Minibinder design against a Roseobacteraceae putative pterin-4-alpha-carbinolamine dehydratase

The surface covered by the binder consisted of a largely hydrophobic helix face, a neighbouring strand edge and the adjoining loops of a putative pterin-4-alpha-carbinolamine dehydratase from Roseobacteraceae. The 89-residue minibinder met it with two helices and a strand. All structures and outcomes here were computed, not measured.

Target sequence: MTESHSQSDLLDHKDLLAHMPKGWTLSETKDEMSKTFEFANFASAFGWMTHVALVSEKMNHHPQMLYTYRIVEATLTTHDAGGLTQKDIKLAHTMNEAAGHA

Starting binder: MKILELVKKILKKAAKENKDEFGAEEAVEKVLSNVETLSDEFGEEKFYKVFPILVEIFYVILDNRKNGKNPGDIKIKVDFDYYTFEPIR

Folding the sequences together gives this model.
């Protein structure tokens, strides 16, 4: 089955601007968004990644992370849709909340 | 849950071997708290998929510190969508 429902889930630019979670930035091609999370130490970064990884499995929607000790650069997109969907927005909010960036 | 007991053993052993030099014991506590809070919601199956990647990241960081490298000397690209783990410079 094709993922046509995923393409219909694409957020347009106006919806993205209205719902962009705090501190997240849109890529130049507008099909990804990213945020750099900086933690006080390794323990906080690792704990946060564990929390996010478990939530991601619950949602069946997963981020890409570039980890450097206590800094994590997270990138979100919905590959099947070719861009950003509500799943990306929901996961980004969860990531902010887990990091205390409400 | 049996996997949670295994996680506790592995991470606590690693923290003791490093004498908590960089907060490894605190990291273990945060991981265990998150796992306990979330494991009842998700069930054991989802945890089996995530845990191996987290353990690998944990041990890469510990090994890097044991070899006297600065914390920022290694970057780790983690892709949970494809379950890949790649240390990069």
């Amino acid at each position: 089955m094709t993922e046509s429902h995923s393409q219909s889930d694409l957020l347009d630019h106006k919806d993205l601007l209205a719902h962009m979670p705090k501190g997240w930035t849109l890529s130049e091609t507008k099909d990804e968004m990213s945020k750099t999370f900086e933690f006080a130490n390794f323990a906080s970064a690792f704990g946060w990644m564990t929390h996010v990884a478990l939530v991601s499995e619950k949602m069946n929607h997963h981020p890409q992370m570039l980890y450097t000790y206590r800094i994590v650069e997270a990138t979100l997109t919905t590959h099947d849709a070719g861009g950003l969907t509500q799943k990306d927005i929901k996961l980004a909010h969860t990531m902010n909340e887990a990091a205390g960036h409400a | 849950m049996k996997i949670l007991e295994l996680v506790k053993k592995i991470l606590k052993k690693a923290a003791k071997e490093n004498k908590d030099e960089f907060g490894a014991e605190e990291a273990v506590e945060k991981v265990l708290s998150n796992v306990e809070t979330l494991s009842d919601e998700f069930g054991e199956e989802k945890f089996y998929k995530v845990f191996p990647i987290l353990v690998e990241i944990f041990y890469v960081i510990l090994d890097n510190r044991k070899n006297g490298k600065n914390p920022g000397d290694i970057k780790i690209k983690v892709d949970f969508d494809y379950y890949t783990f790649e240390p990069i410079r």

Trial 1 combined p.Leu54Asn and p.Tyr83Lys. Binder Leu54 had rested on target Phe46 and Thr50, and binder Tyr83 had hydrogen-bonded to target Glu57. Due to these mutations, the predicted interaction was undermined relative to the start. No reliable pose emerged, but losing a hydrophobic contact, a hydrogen bond or both could have been responsible.

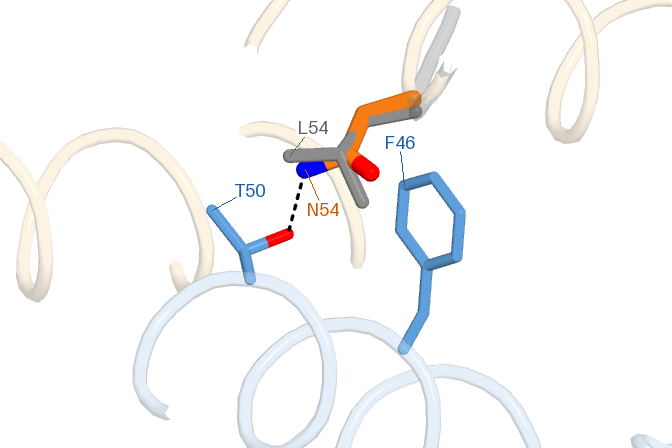
Binder p.Leu54Asn beside target Phe46 and Thr50, with the old side chain gray, the new one orange and target residues blue. Only one of the repeated predictions is pictured each time, with dashes for its possible hydrogen bonds; only those that persist from model to model count as bonds in the text.

Trial 2 made p.Gly72Lys and p.Phe80Met in the binder's loops. Gly72 had grazed target Thr68, while Phe80 had lain against target Ala53, His62, Pro63 and Met65. Predicted affinity for this variant went up sharply, and both mutations were kept. Met80 settled against target Ala53 and His62, whereas Lys72 only brushed target Thr68 and Tyr69. Flexible methionine may have fitted better than a rigid ring, though neither mutation was tested alone.

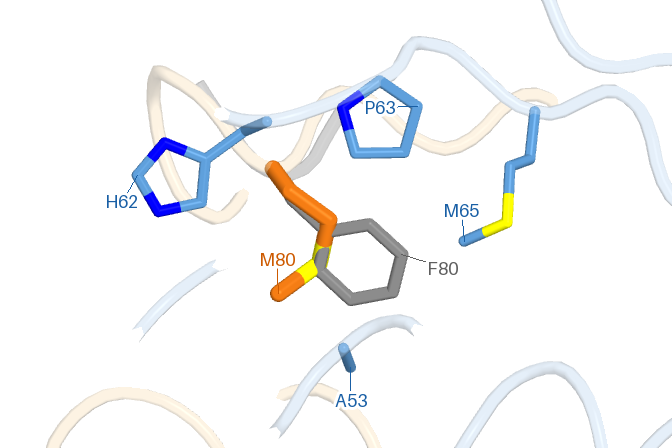
Binder p.Phe80Met with target Ala53, His62, Pro63 and Met65.

Trial 3 introduced p.Lys46Glu, p.Ile76Leu and p.Val78Ile. In the binder's third helix, Lys46 had touched target Glu57; in its first strand, Ile76 and Val78 had formed backbone hydrogen bonds with target Tyr67 and Met65, respectively. With these swapped in, the design ended up a stronger predicted binder, and all three were carried forward. Those contacts persisted, although binder residue 78 stopped packing against target Met65, so the contacts did not explain the gain.

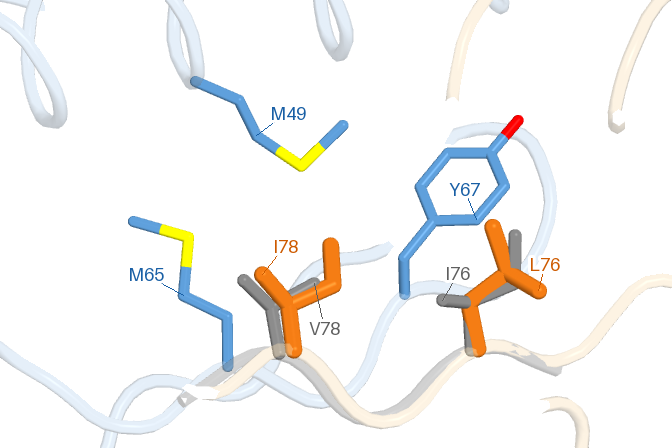
Binder p.Val78Ile and p.Ile76Leu with target Met49, Met65 and Tyr67.

Trial 4 placed p.Leu38Phe in the binder's second helix, where leucine had skimmed target His51 and Leu54. The computed call was that binding was about flat, so leucine stayed. The new ring leaned on target His51, as did the binder's own Phe42, but the added contact brought no evident benefit.

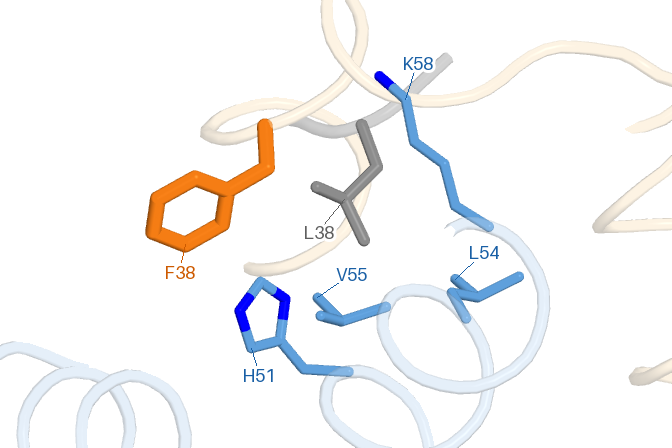
Binder p.Leu38Phe near target His51, Leu54, Val55 and Lys58.

Trial 5 tested p.Leu76Ser alone. Binder Leu76 had both packed against target Tyr67 and paired with its backbone. Due to this mutation, the modelled interaction was severely undermined, and the binder could not be placed with confidence. Serine can make the same backbone bonds, which suggested that the hydrophobic side chain helped hold the strand in place.

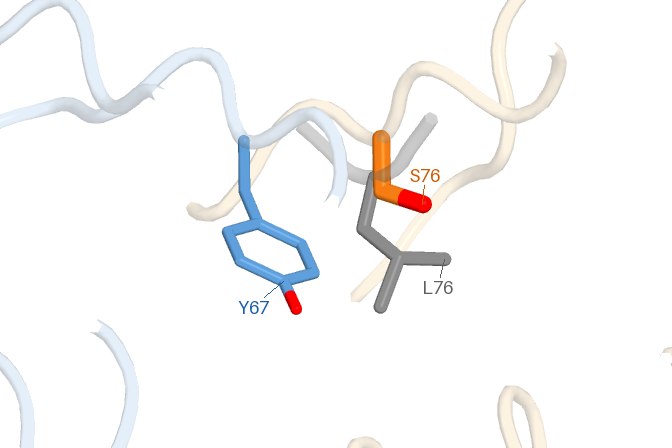
Binder p.Leu76Ser beside target Tyr67.

Trial 6 paired p.Phe22Ile with p.Val31Tyr. Binder loop residue Phe22 had just reached target Phe42, and Val31, in the binder's second helix, had sat on target Phe46 and Thr50. Predicted affinity for the pair went down. Ile22 made no lasting contact, while Tyr31 kept valine's partners. Tyrosine may have crowded the helices, or the loop may have needed its ring.

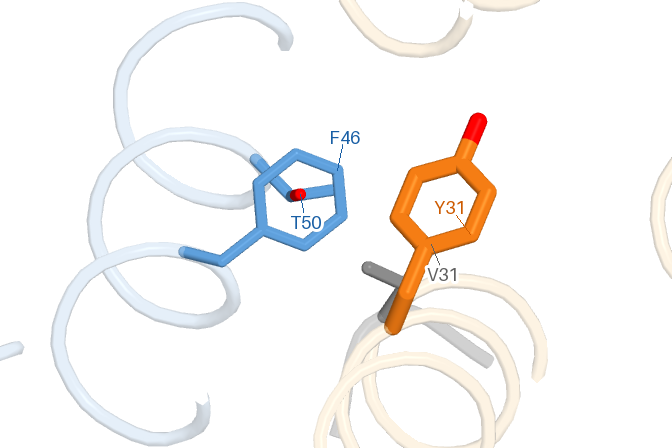
Binder p.Val31Tyr against target Phe46 and Thr50.

Trial 7 changed the binder's strand with p.Leu76Tyr and p.Lys77Gly. Leu76 had lain on target Tyr67, and Lys77 had lightly touched target Gln64, Met65 and Leu66. With both swapped in, the design ended up a weaker predicted binder than the best design so far. Tyr76 preserved leucine's contacts, but binder Lys75 came off target Thr68. Glycine's flexibility or tyrosine's bulk might have unsettled the strand.

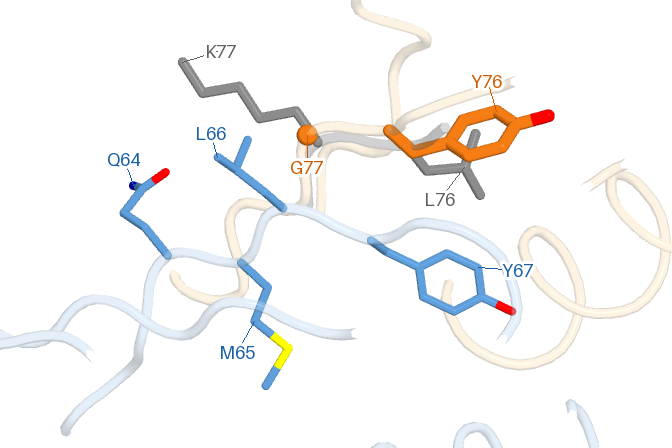
Binder p.Leu76Tyr and p.Lys77Gly along target Gln64, Met65, Leu66 and Tyr67.

Trial 8 joined p.Ile61Trp to p.Met80Thr. Ile61, in the binder's third helix, had contacted target Phe42 and Tyr67; Met80 had nestled against target Ala53, His62 and Pro63, with a backbone hydrogen bond to the last. The computed call was that binding was far down. Trp61 kept only target Phe42, Thr80 scarcely reached target His62, and the binder's second helix lost some packing. Threonine was perhaps too short, or tryptophan too large.

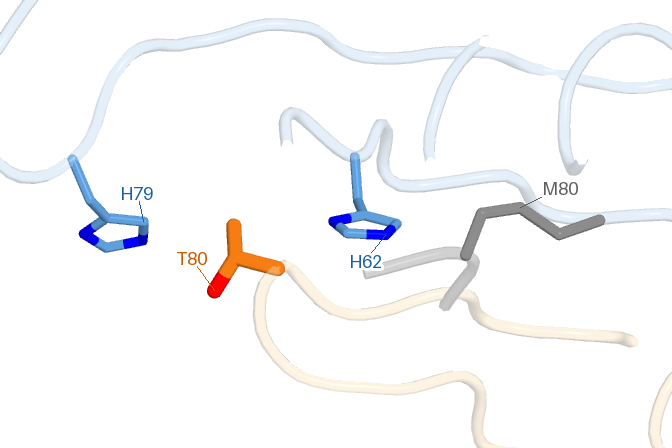
Binder p.Met80Thr near target His62 and His79, with the old binder laid onto the new pose.

Trial 9 made p.Asn34Ser and p.Leu76Ile. Asn34, in the binder's second helix, had hydrogen-bonded to target His51 and the backbone of target Gly47, while Leu76 had paired with target Tyr67. Due to the two mutations, the predicted interaction was weakened. Ser34 still touched target His51 but kept only the bond to Gly47, and Ile76 retained leucine's contacts. Either the smaller residue at 34 or the altered branching at 76 could have been the cause.

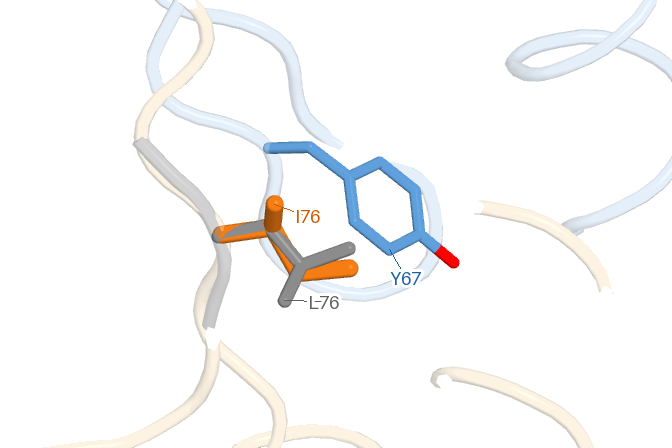
Binder p.Leu76Ile beside target Tyr67.

Trial 10 tested p.Ile74Thr in a binder loop that had grazed target Tyr67, Thr68 and Tyr69. Predicted affinity for the variant went down. Threonine made the same faint contacts, leaving the loss unexplained at the interface; isoleucine may have supported the binder's own fold.

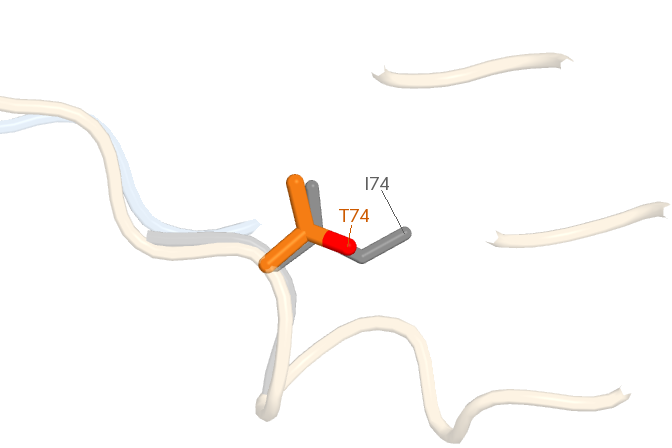
Binder p.Ile74Thr, with no target residue close enough to be drawn.

Trial 11 combined p.Asn34Val and p.Leu76Phe, replacing the asparagine bonded to target Gly47 and His51 and the leucine on target Tyr67. Once these were swapped in, the binder ended up weaker in the prediction. Val34 traded the hydrogen bonds for packing against target Thr50 and His51, and Phe76 stayed on target Tyr67. Lost polarity and added bulk were both possible reasons.

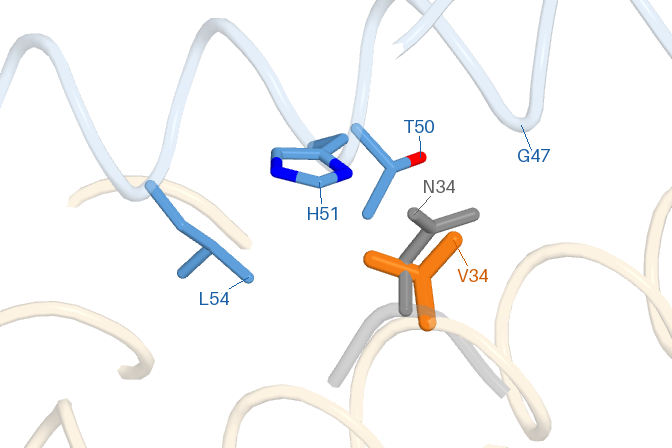
Binder p.Asn34Val with target Gly47, Thr50, His51 and Leu54.

Trial 12 made p.Lys75Leu and p.Leu76Ile where the binder's strand began, at residues that had rested on target Thr68 and Tyr67, respectively. Here the prediction was that binding was steeply down. Both contacts survived, Leu75 also reached target Leu66, and binder Ile74 gained a backbone hydrogen bond to target Thr68. The contacts therefore did not account for the drop.

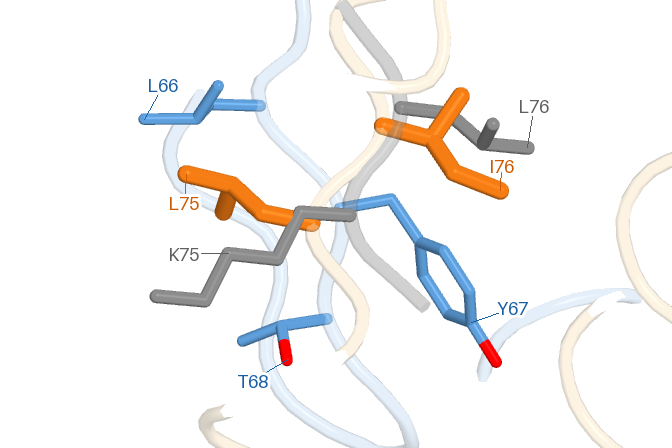
Binder p.Leu76Ile and p.Lys75Leu with target Leu66, Tyr67 and Thr68.

Trial 13 grouped p.Ile74Val, p.Leu76Ile and p.Asp79Thr. Binder Ile74 had skimmed target Tyr67 through Tyr69, Leu76 had paired with target Tyr67, and Asp79 had brushed target Pro63. Due to this set, the modelled interaction was greatly undermined. The new residues made much the same contacts, but binder Lys49 lost its salt bridge to target Glu57, and binder Val31 left target Thr50. Changes along the strand may thus have shifted the helices too.

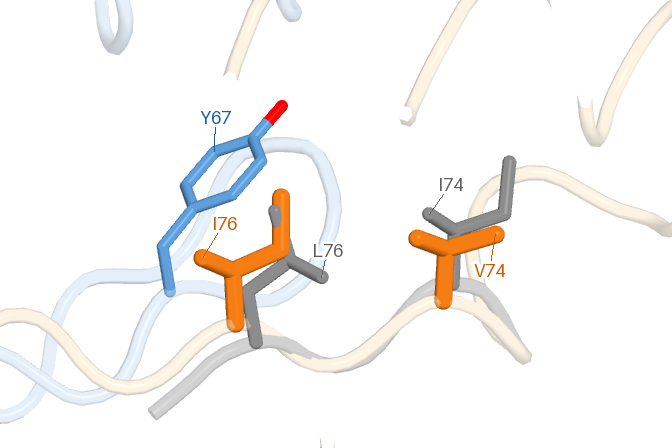
Binder p.Leu76Ile and p.Ile74Val near target Tyr67.

Trial 14 introduced p.Val50Ile, p.Lys72Asn and p.Ile78His. Val50, in the binder's third helix, had pressed on target Ala53, Leu54 and Glu57; Lys72 had grazed target Thr68 and Tyr69; and Ile78 had paired with target Met65. Predicted affinity for this variant fell a long way, and no dependable pose remained. Polar histidine in hydrophobic surroundings was one plausible cause, and crowding at binder position 50 another.

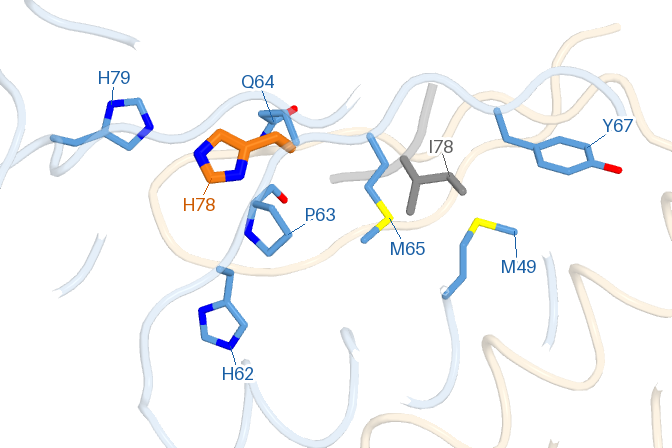
Binder p.Ile78His near target Met49, His62, Met65 and Tyr67, with the variant laid onto the earlier design's pose.

Trial 15 paired p.Ile78Tyr with p.Tyr83Asn, at binder strand residues that had hydrogen-bonded to target Met65 and Glu57, respectively. The computed call was that binding was down heavily. Tyr78 kept the backbone bond, but Asn83 had no stable contact, and binder Asp81 let go of target His62. Asparagine was probably too short to reach target Glu57, though the ring at 78 may also have displaced the following loop.

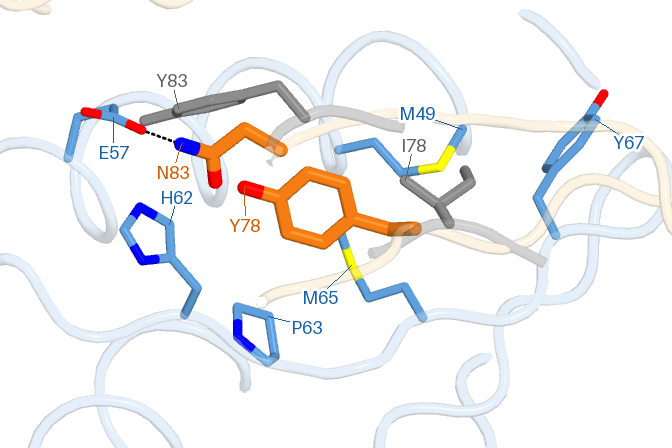
Binder p.Ile78Tyr and p.Tyr83Asn with target Met49, Glu57, His62 and Met65.

Trial 16 tested p.Asn34Thr alone, replacing the side chain bonded to target Gly47 and His51. With threonine swapped in, the design ended up a stronger predicted binder, and the mutation was kept. Thr34 gave up both hydrogen bonds and lay against target Thr50 and His51, while binder Ile78 gained packing on target Met65. A compact fit apparently outweighed those bonds. Valine had made the same contacts at 34, so the earlier loss may have come from the accompanying p.Leu76Phe or from valine's lack of a hydroxyl.

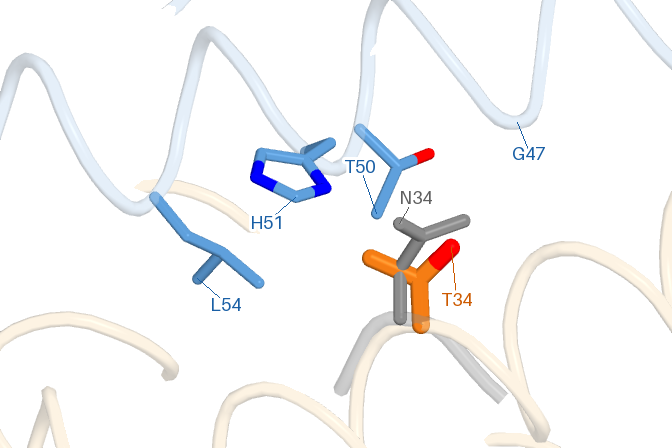
Binder p.Asn34Thr with target Gly47, Thr50, His51 and Leu54.

Trial 17 put p.Pro71Phe in a binder loop, where proline had rested on target Tyr69. The call from the prediction was that binding was down. Phe71 kept that contact and reached target Phe42, but binder Ile78 lost its packing on target Met65. Proline's rigidity may have helped position the strand that followed.

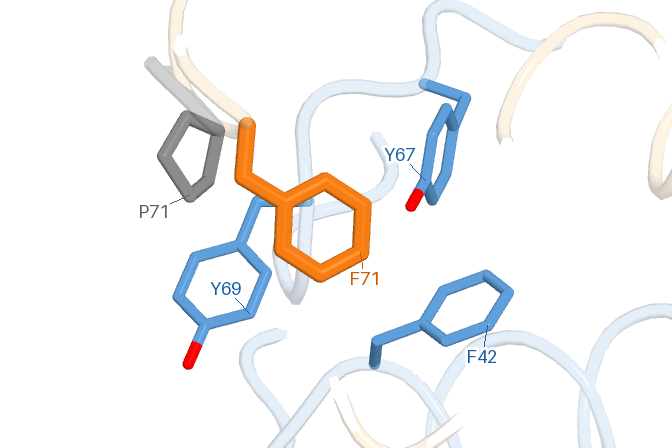
Binder p.Pro71Phe near target Phe42, Tyr67 and Tyr69.

The best design overall came from trial 16 and carried p.Asn34Thr, p.Lys46Glu, p.Gly72Lys, p.Ile76Leu, p.Val78Ile and p.Phe80Met. It was predicted to bind far better than the start, with a confidently modelled interface.

Final binder: MKILELVKKILKKAAKENKDEFGAEEAVEKVLSTVETLSDEFGEEEFYKVFPILVEIFYVILDNRKNGKNPKDIKLKIDMDYYTFEPIR

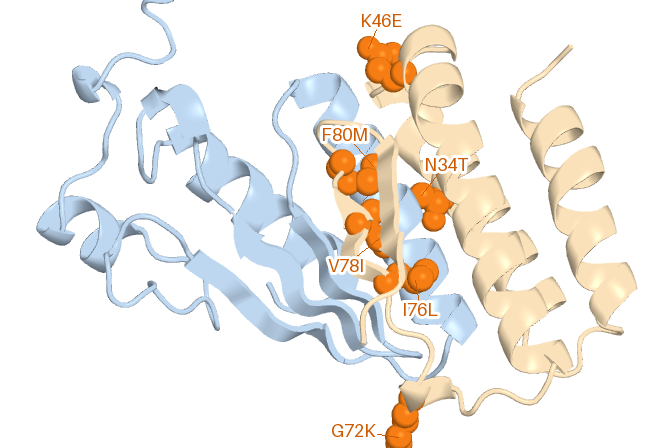
The whole final complex, with the target pale blue, the binder pale orange and side chains that differ from the start as orange spheres.

Against the target's helix, from Phe42 to Leu54, the predictions favored a mostly hydrophobic binder face: compact Ala27, Val31, Thr34 and Val50, alongside Leu54, Phe58 and Ile61. Against target Tyr67 and Met65, they favored backbone pairing with aliphatic side chains, as in binder Leu76 and Ile78, followed by a flexible Met80 beside target Ala53 and His62. Polar contacts completed the favored interface, with binder Lys49 and Tyr83 engaging target Glu57 and binder Asp81 engaging target His62.

Single mutations in the binder argued against serine at 76, threonine at 74 and phenylalanine at 71. Less certainly, because they came in combinations, the predictions also disfavored aromatic rings at 31, 61, 76 and 78, a return to isoleucine at 76, and short polar residues at 54, 80 and 83.